Minibinder variants against low molecular weight phosphotyrosine protein phosphatase

The target was the low molecular weight phosphotyrosine protein phosphatase from Calyptratae.

Target sequence: MTKKILMVCMGNICRSPMAEAIMRKALHRQGVDKEWLVDSAALVGYHSGSLPEERALSVLQNHGIQYDKEARVINSNDFVECDYIFGMDNDNVAELKKIAPPNCKARIMLLGDFGLAESEKNIYDPYYFLGEAPFEEVYDKCLIACKAFVNNVVLNKHCS

Starting binder sequence: MIEELLERFEATDDPAEHLRLAKRIRAEIKKALEEGRLTEAESLEHRERLRRAGKAYYRRYLAQ

Backbone model:
Amino acid sequence: MTKKILMVCMGNICRSPMAEAIMRKALHRQGVDKEWLVDSAALVGYHSGSLPEERALSVLQNHGIQYDKEARVINSNDFVECDYIFGMDNDNVAELKKIAPPNCKARIMLLGDFGLAESEKNIYDPYYFLGEAPFEEVYDKCLIACKAFVNNVVLNKHCS
Amino acid sequence: MIEELLERFEATDDPAEHLRLAKRIRAEIKKALEEGRLTEAESLEHRERLRRAGKAYYRRYLAQ
């Protein structure tokens, strides 16, 4: 009955934790957060056990969101248990499709396919940029995409 | 020197060193911009080099 969304980026310290937090809040605002679980994971394991990057946490906190989950690597059970697995950019989606097991039940999609203009669909890694502005851009794109997903898929509205 | 840090960053396979160098390179670029030691164009070149090396690191890691 409960459906599950997994947000995935390369390291699970910048983009996917923000996307997770934003989606959870979007579902909560629409009163459907009991029907949907949200989580995030990494494609690589070397950040496992780390909290998100400080700029990601700062941007989330500035938008009223607390986040304290540690990074983890995606595993084969995620592909069976999740209804949706979202990559943040096309490279993430390609890697997810490459490693998906034969019994994958999840729909593997680009998060930005929801609500973002064609030229803006990739939510690129902000880590190597200067300052918090790139993390605000990630926040803004995730917010648009998550609201569109909730509207179009969860609430079954025909707005796109 | 930012170039020397970038060379080390491009060469390392140690995750902890990778993260420490990335953070230090960002700080040094910011400082050099603020102090007028870099033009915006020079800063952009360093930032793009940092980003490319960061992406190349993930590719090497995934190829293992």

All structures and changes in binding described here were predicted by computation, and none was measured.

The first variant combined the binder mutations R47W and Y58N and was predicted to bind far worse than the starting design. Both positions lie on helix 3, where R47 had rested against target L130 and Y58 against target M10, V44 and Y46. The variant could not be placed reliably on the target, so there were no new contacts to show which mutation was responsible. The start remained the working design.

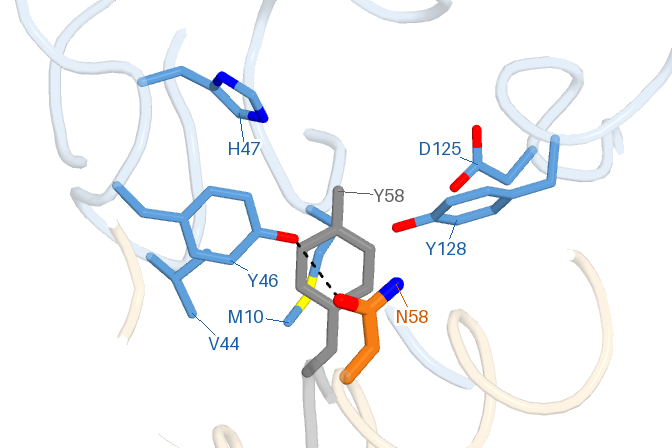
Y58N near target M10, V44 and Y46, with the old side chain in gray, the new one in orange and target residues in blue. Dashes in these pictures mark polar contacts in a single prediction; the description keeps to bonds found in a majority of the models.

R26I, on helix 2, greatly reduced predicted binding. The arginine had formed a salt bridge with target E53, hydrogen bonded to the backbone of Y127 and lain against Y128, L130 and the like-charged R55. No dependable complex emerged for the variant, but a short, nonpolar isoleucine can supply neither polar interaction, which probably contributed to the loss.

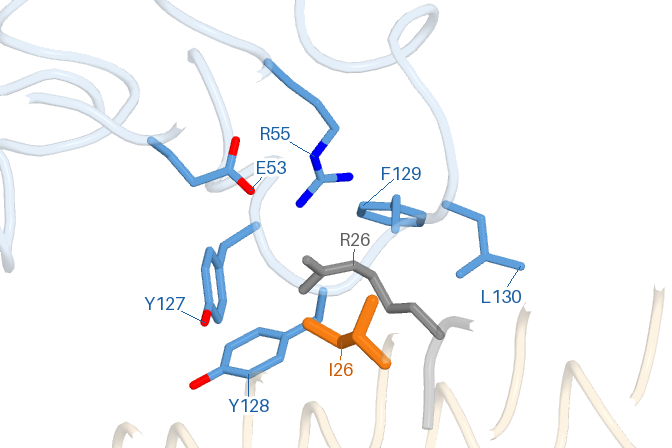
R26I beside target E53, R55 and Y127 to L130.

With R47D and R51N on helix 3, the design was expected to be a weaker binder. D47 still touched target L130, while N51 kept the arginine's contact with target F129 but not with Y128. Binder R26 also came off target Y128. Binder Y58 gained packing on that tyrosine and binder L19 on target Y46, but these gains apparently did not compensate.

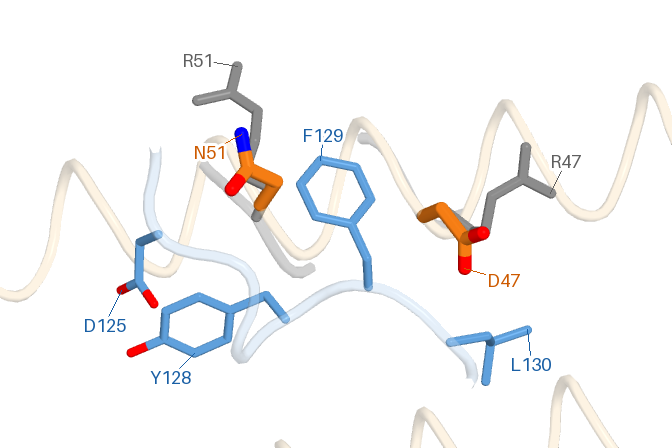
R51N and R47D with target D125, Y128, F129 and L130.

Pairing R26Y on helix 2 with Y61N on helix 3 sharply reduced predicted binding. The modelled placement was too uncertain to interpret. Tyrosine cannot reproduce the arginine's salt bridge to target E53, and asparagine offers much less surface than the ring that had covered target V44 and Y46, so either mutation may have been costly.

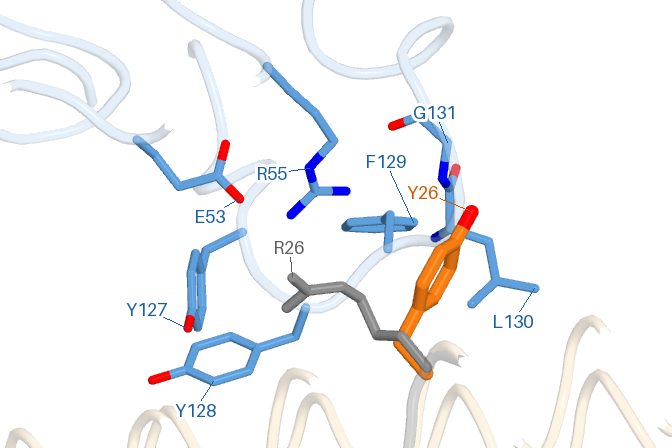
R26Y, overlaid on the working design's pose, near target E53, R55 and Y127 to G131.

R26W alone was predicted to bind far worse, again without a trustworthy bound structure. Tryptophan has ample surface for packing but no positive charge. The result suggested that bulk could not replace the flexible, charged side chain that reached both target E53 and the backbone of Y127.

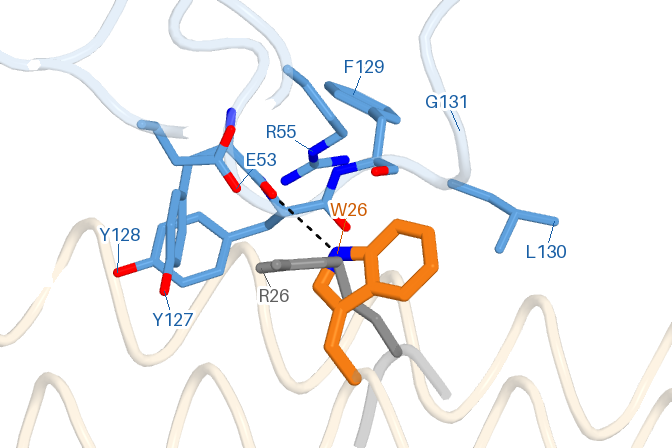
R26W alongside target E53, R55 and Y127 to G131.

G54F, on helix 3, was expected to give a much weaker binder. The glycine had only grazed target Y128, and the variant yielded no reliable complex. A phenyl ring may simply be too large for the space beside that tyrosine.

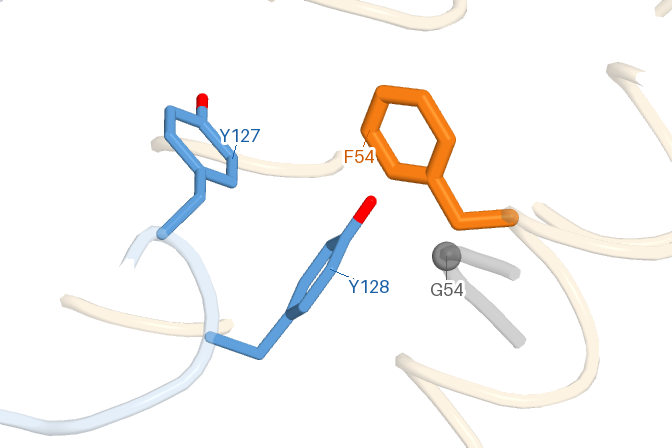
G54F next to target Y127 and Y128.

Predicted binding was reduced when G54A was combined with Y61E. The added methyl group of A54 packed against target Y128, whereas E61 stayed on target Y46 but lost V44. Trading an aromatic ring for a carboxylate over this nonpolar patch was a plausible cause, although the alanine's effect could not be separated from it.

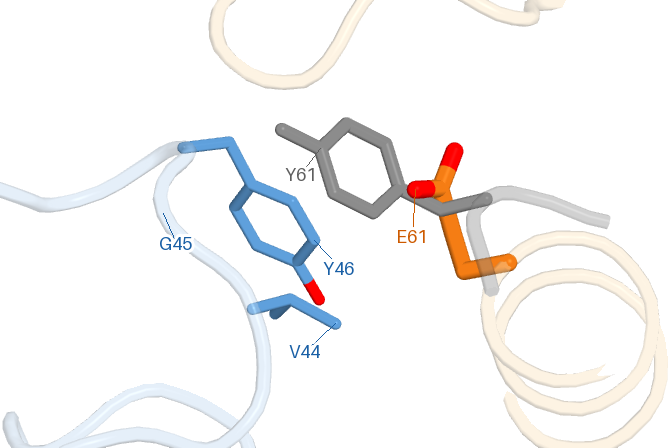
Y61E with target V44, G45 and Y46.

The helix 3 mutations L50V and Y58V together greatly reduced predicted binding. L50 had leaned on target Y128, and Y58 on target M10, V44 and Y46. Where the valines would sit could not be established. Valine is shorter than either residue and its beta branching suits helices poorly, so lost reach and a less stable helix were both possible.

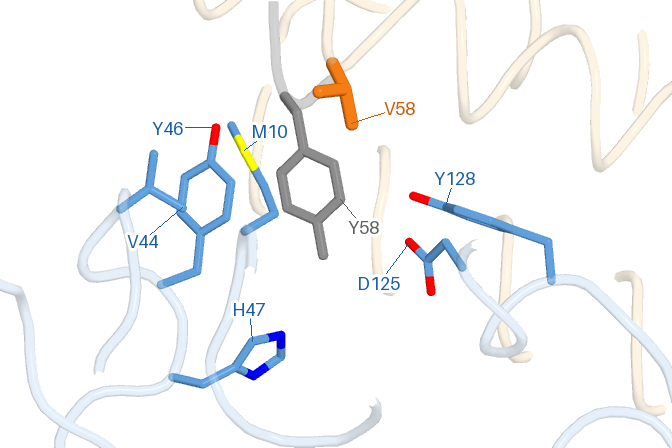
Y58V among target M10, V44, Y46 and Y128.

The variant carrying R47Q and Y58N was predicted to bind better and became the working design. Q47 kept the contact with target L130, added one with F129 and hydrogen bonded to the L130 backbone. N58 stayed against target M10, giving up packing on V44 and Y46 for a hydrogen bond to Y46. Elsewhere, binder K30 reached target L130, while binder H18 and L19 lost their packing on target Y128 and Y127, respectively.

Y58N had also been in the first variant, so the gap between these two came down to glutamine versus tryptophan at position 47. A slim amide able to bond to the loop backbone seemed to suit that spot. Whether N58 itself helped remained open.

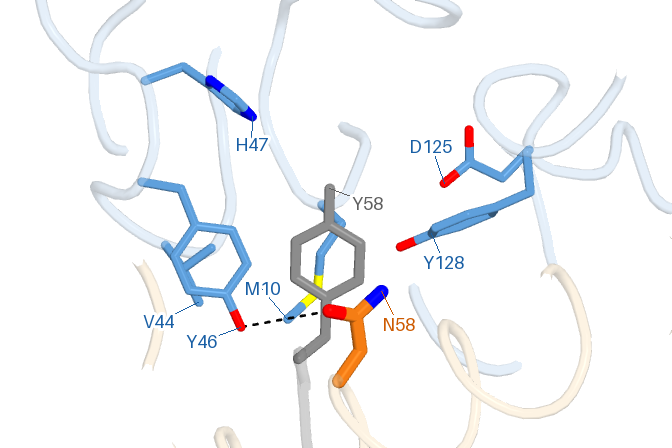
Y58N facing target M10, V44, Y46 and H47.

Adding A22S and R26V on helix 2 gave a variant expected to be a far weaker binder than the new working design. A22 had sat against target Y128, which serine only brushed. V26 lost the hydrogen bond to the target Y127 backbone and scarcely reached Y128 or L130. Binder F9 and H18 also let go of target Y128, and binder L19 of target H47, suggesting that the interface had loosened well beyond the mutated sites.

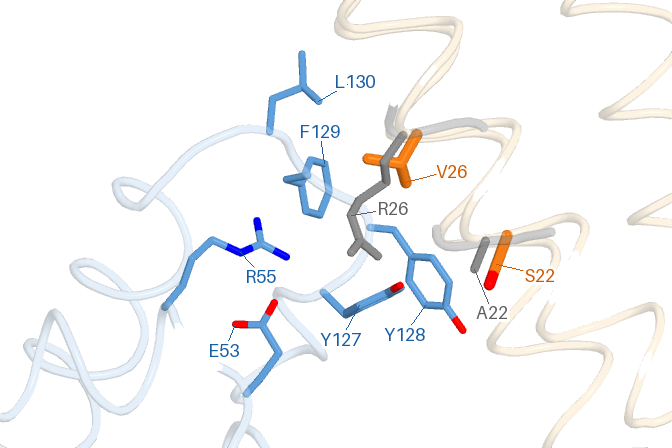
R26V and A22S near target E53, R55 and Y127 to L130.

R51A, on helix 3, improved predicted binding and was carried forward. Alanine packed against target Y128 and F129 just as arginine had, so the contacts did not explain the gain. Perhaps only the base of the side chain was needed, and alanine supplied it without a long, charged tail to accommodate.

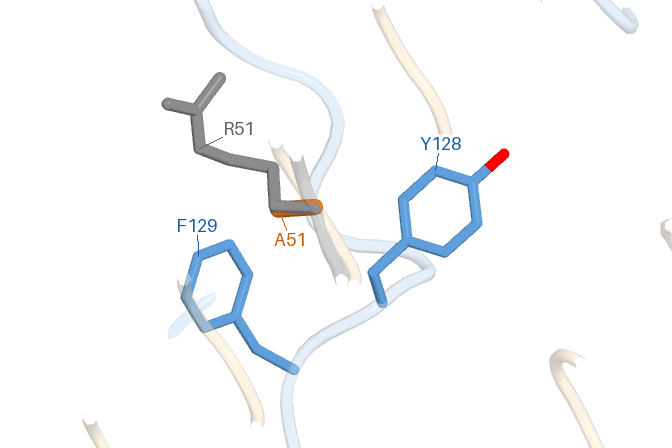
R51A beside target Y128 and F129.

With L62P, near the end of helix 3, the design was predicted to bind worse. Leucine had touched target M10 and E95, but proline retained only E95, and the neighbouring binder Y61 lost target V44. Proline has less reach and lacks the backbone NH used in helical hydrogen bonding, so it may also have distorted the helix end.

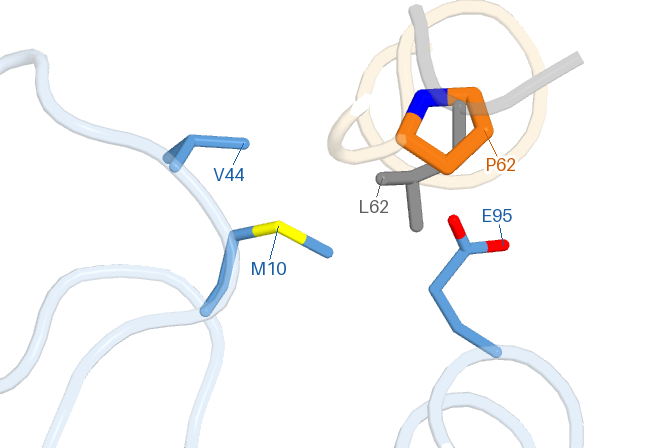
L62P with target M10, V44 and E95.

K23T and R26E, both on helix 2, caused a large reduction in predicted binding. Position 23 made only glancing contact with target Y127 before and after. E26 lost the backbone hydrogen bond to that tyrosine and most of the packing on target Y127, Y128 and L130. Binder F9 left target Y128, although binder E48 picked up F129. R26E was the likelier cause, particularly as it put a negative charge in the vicinity of target E53.

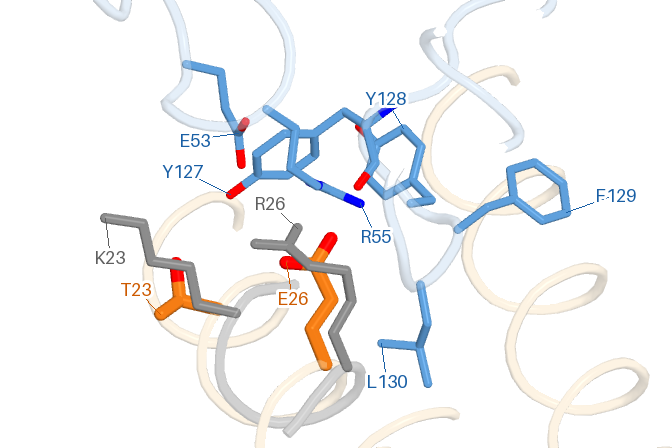
R26E and K23T alongside target E53, R55 and Y127 to L130.

L19I, on helix 2, left predicted binding essentially unchanged. Isoleucine lay against target H47 as leucine had, in keeping with their matching size and nonpolar character. The working design kept its leucine.

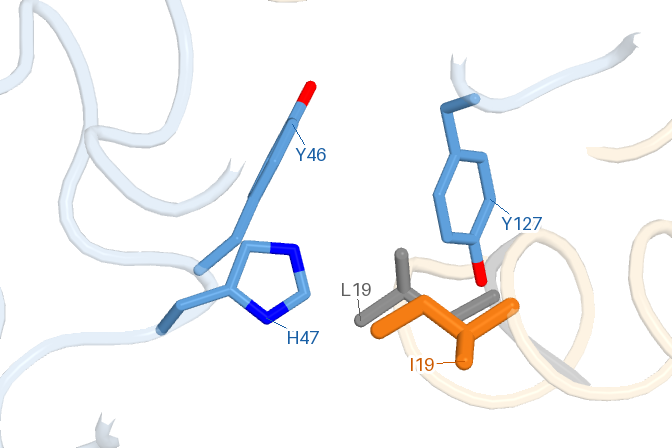
L19I near target Y46, H47 and Y127.

A variant with L50F and A51G on helix 3 was expected to be a weaker binder. F50 still met target Y128, but G51 hardly touched it and lost F129. Binder F9 lost its packing on target Y128, binder H18 its hydrogen bond there, and binder L19 its contact with target H47, although binder R26 regained its salt bridge to target E53. The larger ring may have crowded Y128, or glycine may have cost both packing and helix stability.

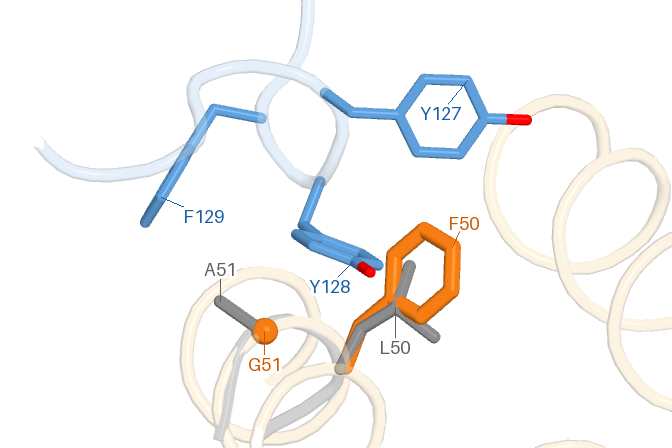
L50F and A51G with target Y127, Y128 and F129.

Combining L19I on helix 2 with Y57F on helix 3 improved predicted binding, and both were kept. I19 now reached target Y46 as well as H47, and F57 preserved the ring contact with Y46. Binder R26 formed its salt bridge with target E53, and binder L62 added target L43. Because L19I alone had been neutral, the gain pointed to Y57F, by itself or in concert with I19. Removing the hydroxyl may have let the binder settle more snugly around Y46.

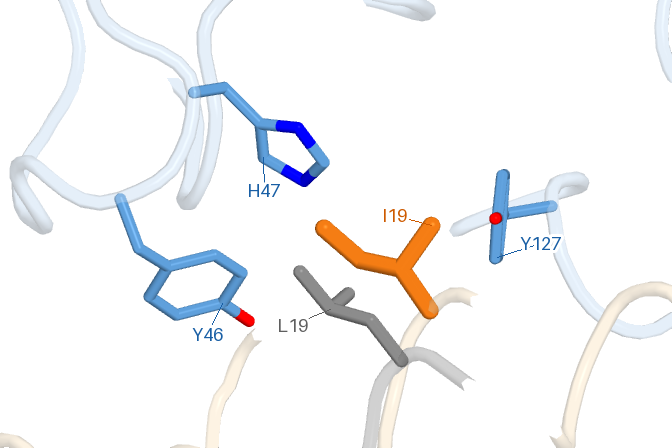
L19I beside target Y46, H47 and Y127.

That variant was the best overall. It carried L19I, R47Q, R51A, Y57F and Y58N, had a confidently modelled interface and was predicted to bind far better than the start.

Final binder sequence: MIEELLERFEATDDPAEHIRLAKRIRAEIKKALEEGRLTEAESLEHQERLARAGKAFNRRYLAQ

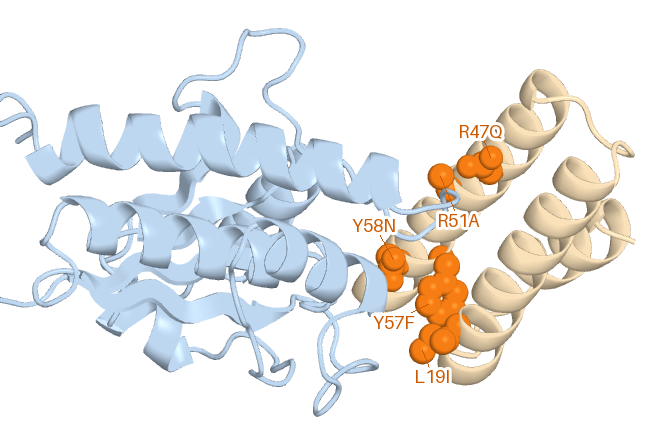
The final complex, with the target in pale blue, the binder in pale orange and the side chains that differ from the start as orange spheres.

Overall, the predictions favored a binder that held two target loops. At the loop from Y127 to L130, binder F9, H18, A22, L50 and A51 surrounded target Y128, with H18 providing a hydrogen bond. The clearest preference was for arginine at binder position 26, linking target E53 to the Y127 backbone. Alanine was preferred at position 51, and glutamine at 47 offered a bond to the target L130 backbone.

Around target V44, Y46 and H47, the favored binder presented nonpolar or aromatic side chains at positions 15, 19, 57, 61 and 62, with room for a hydrogen-bonding asparagine at 58. Binder K55 and R59 formed salt bridges with target D91, though neither was varied.

The predictions argued most strongly against replacing binder R26, placing a large ring at 47 or 54, or putting valine at both 50 and 58. Proline at 62 was also disfavored. Glutamate or asparagine at 61, serine at 22, and the pairs R47D with R51N and L50F with A51G all accompanied weaker predicted binding, but none of those mutations was tested alone.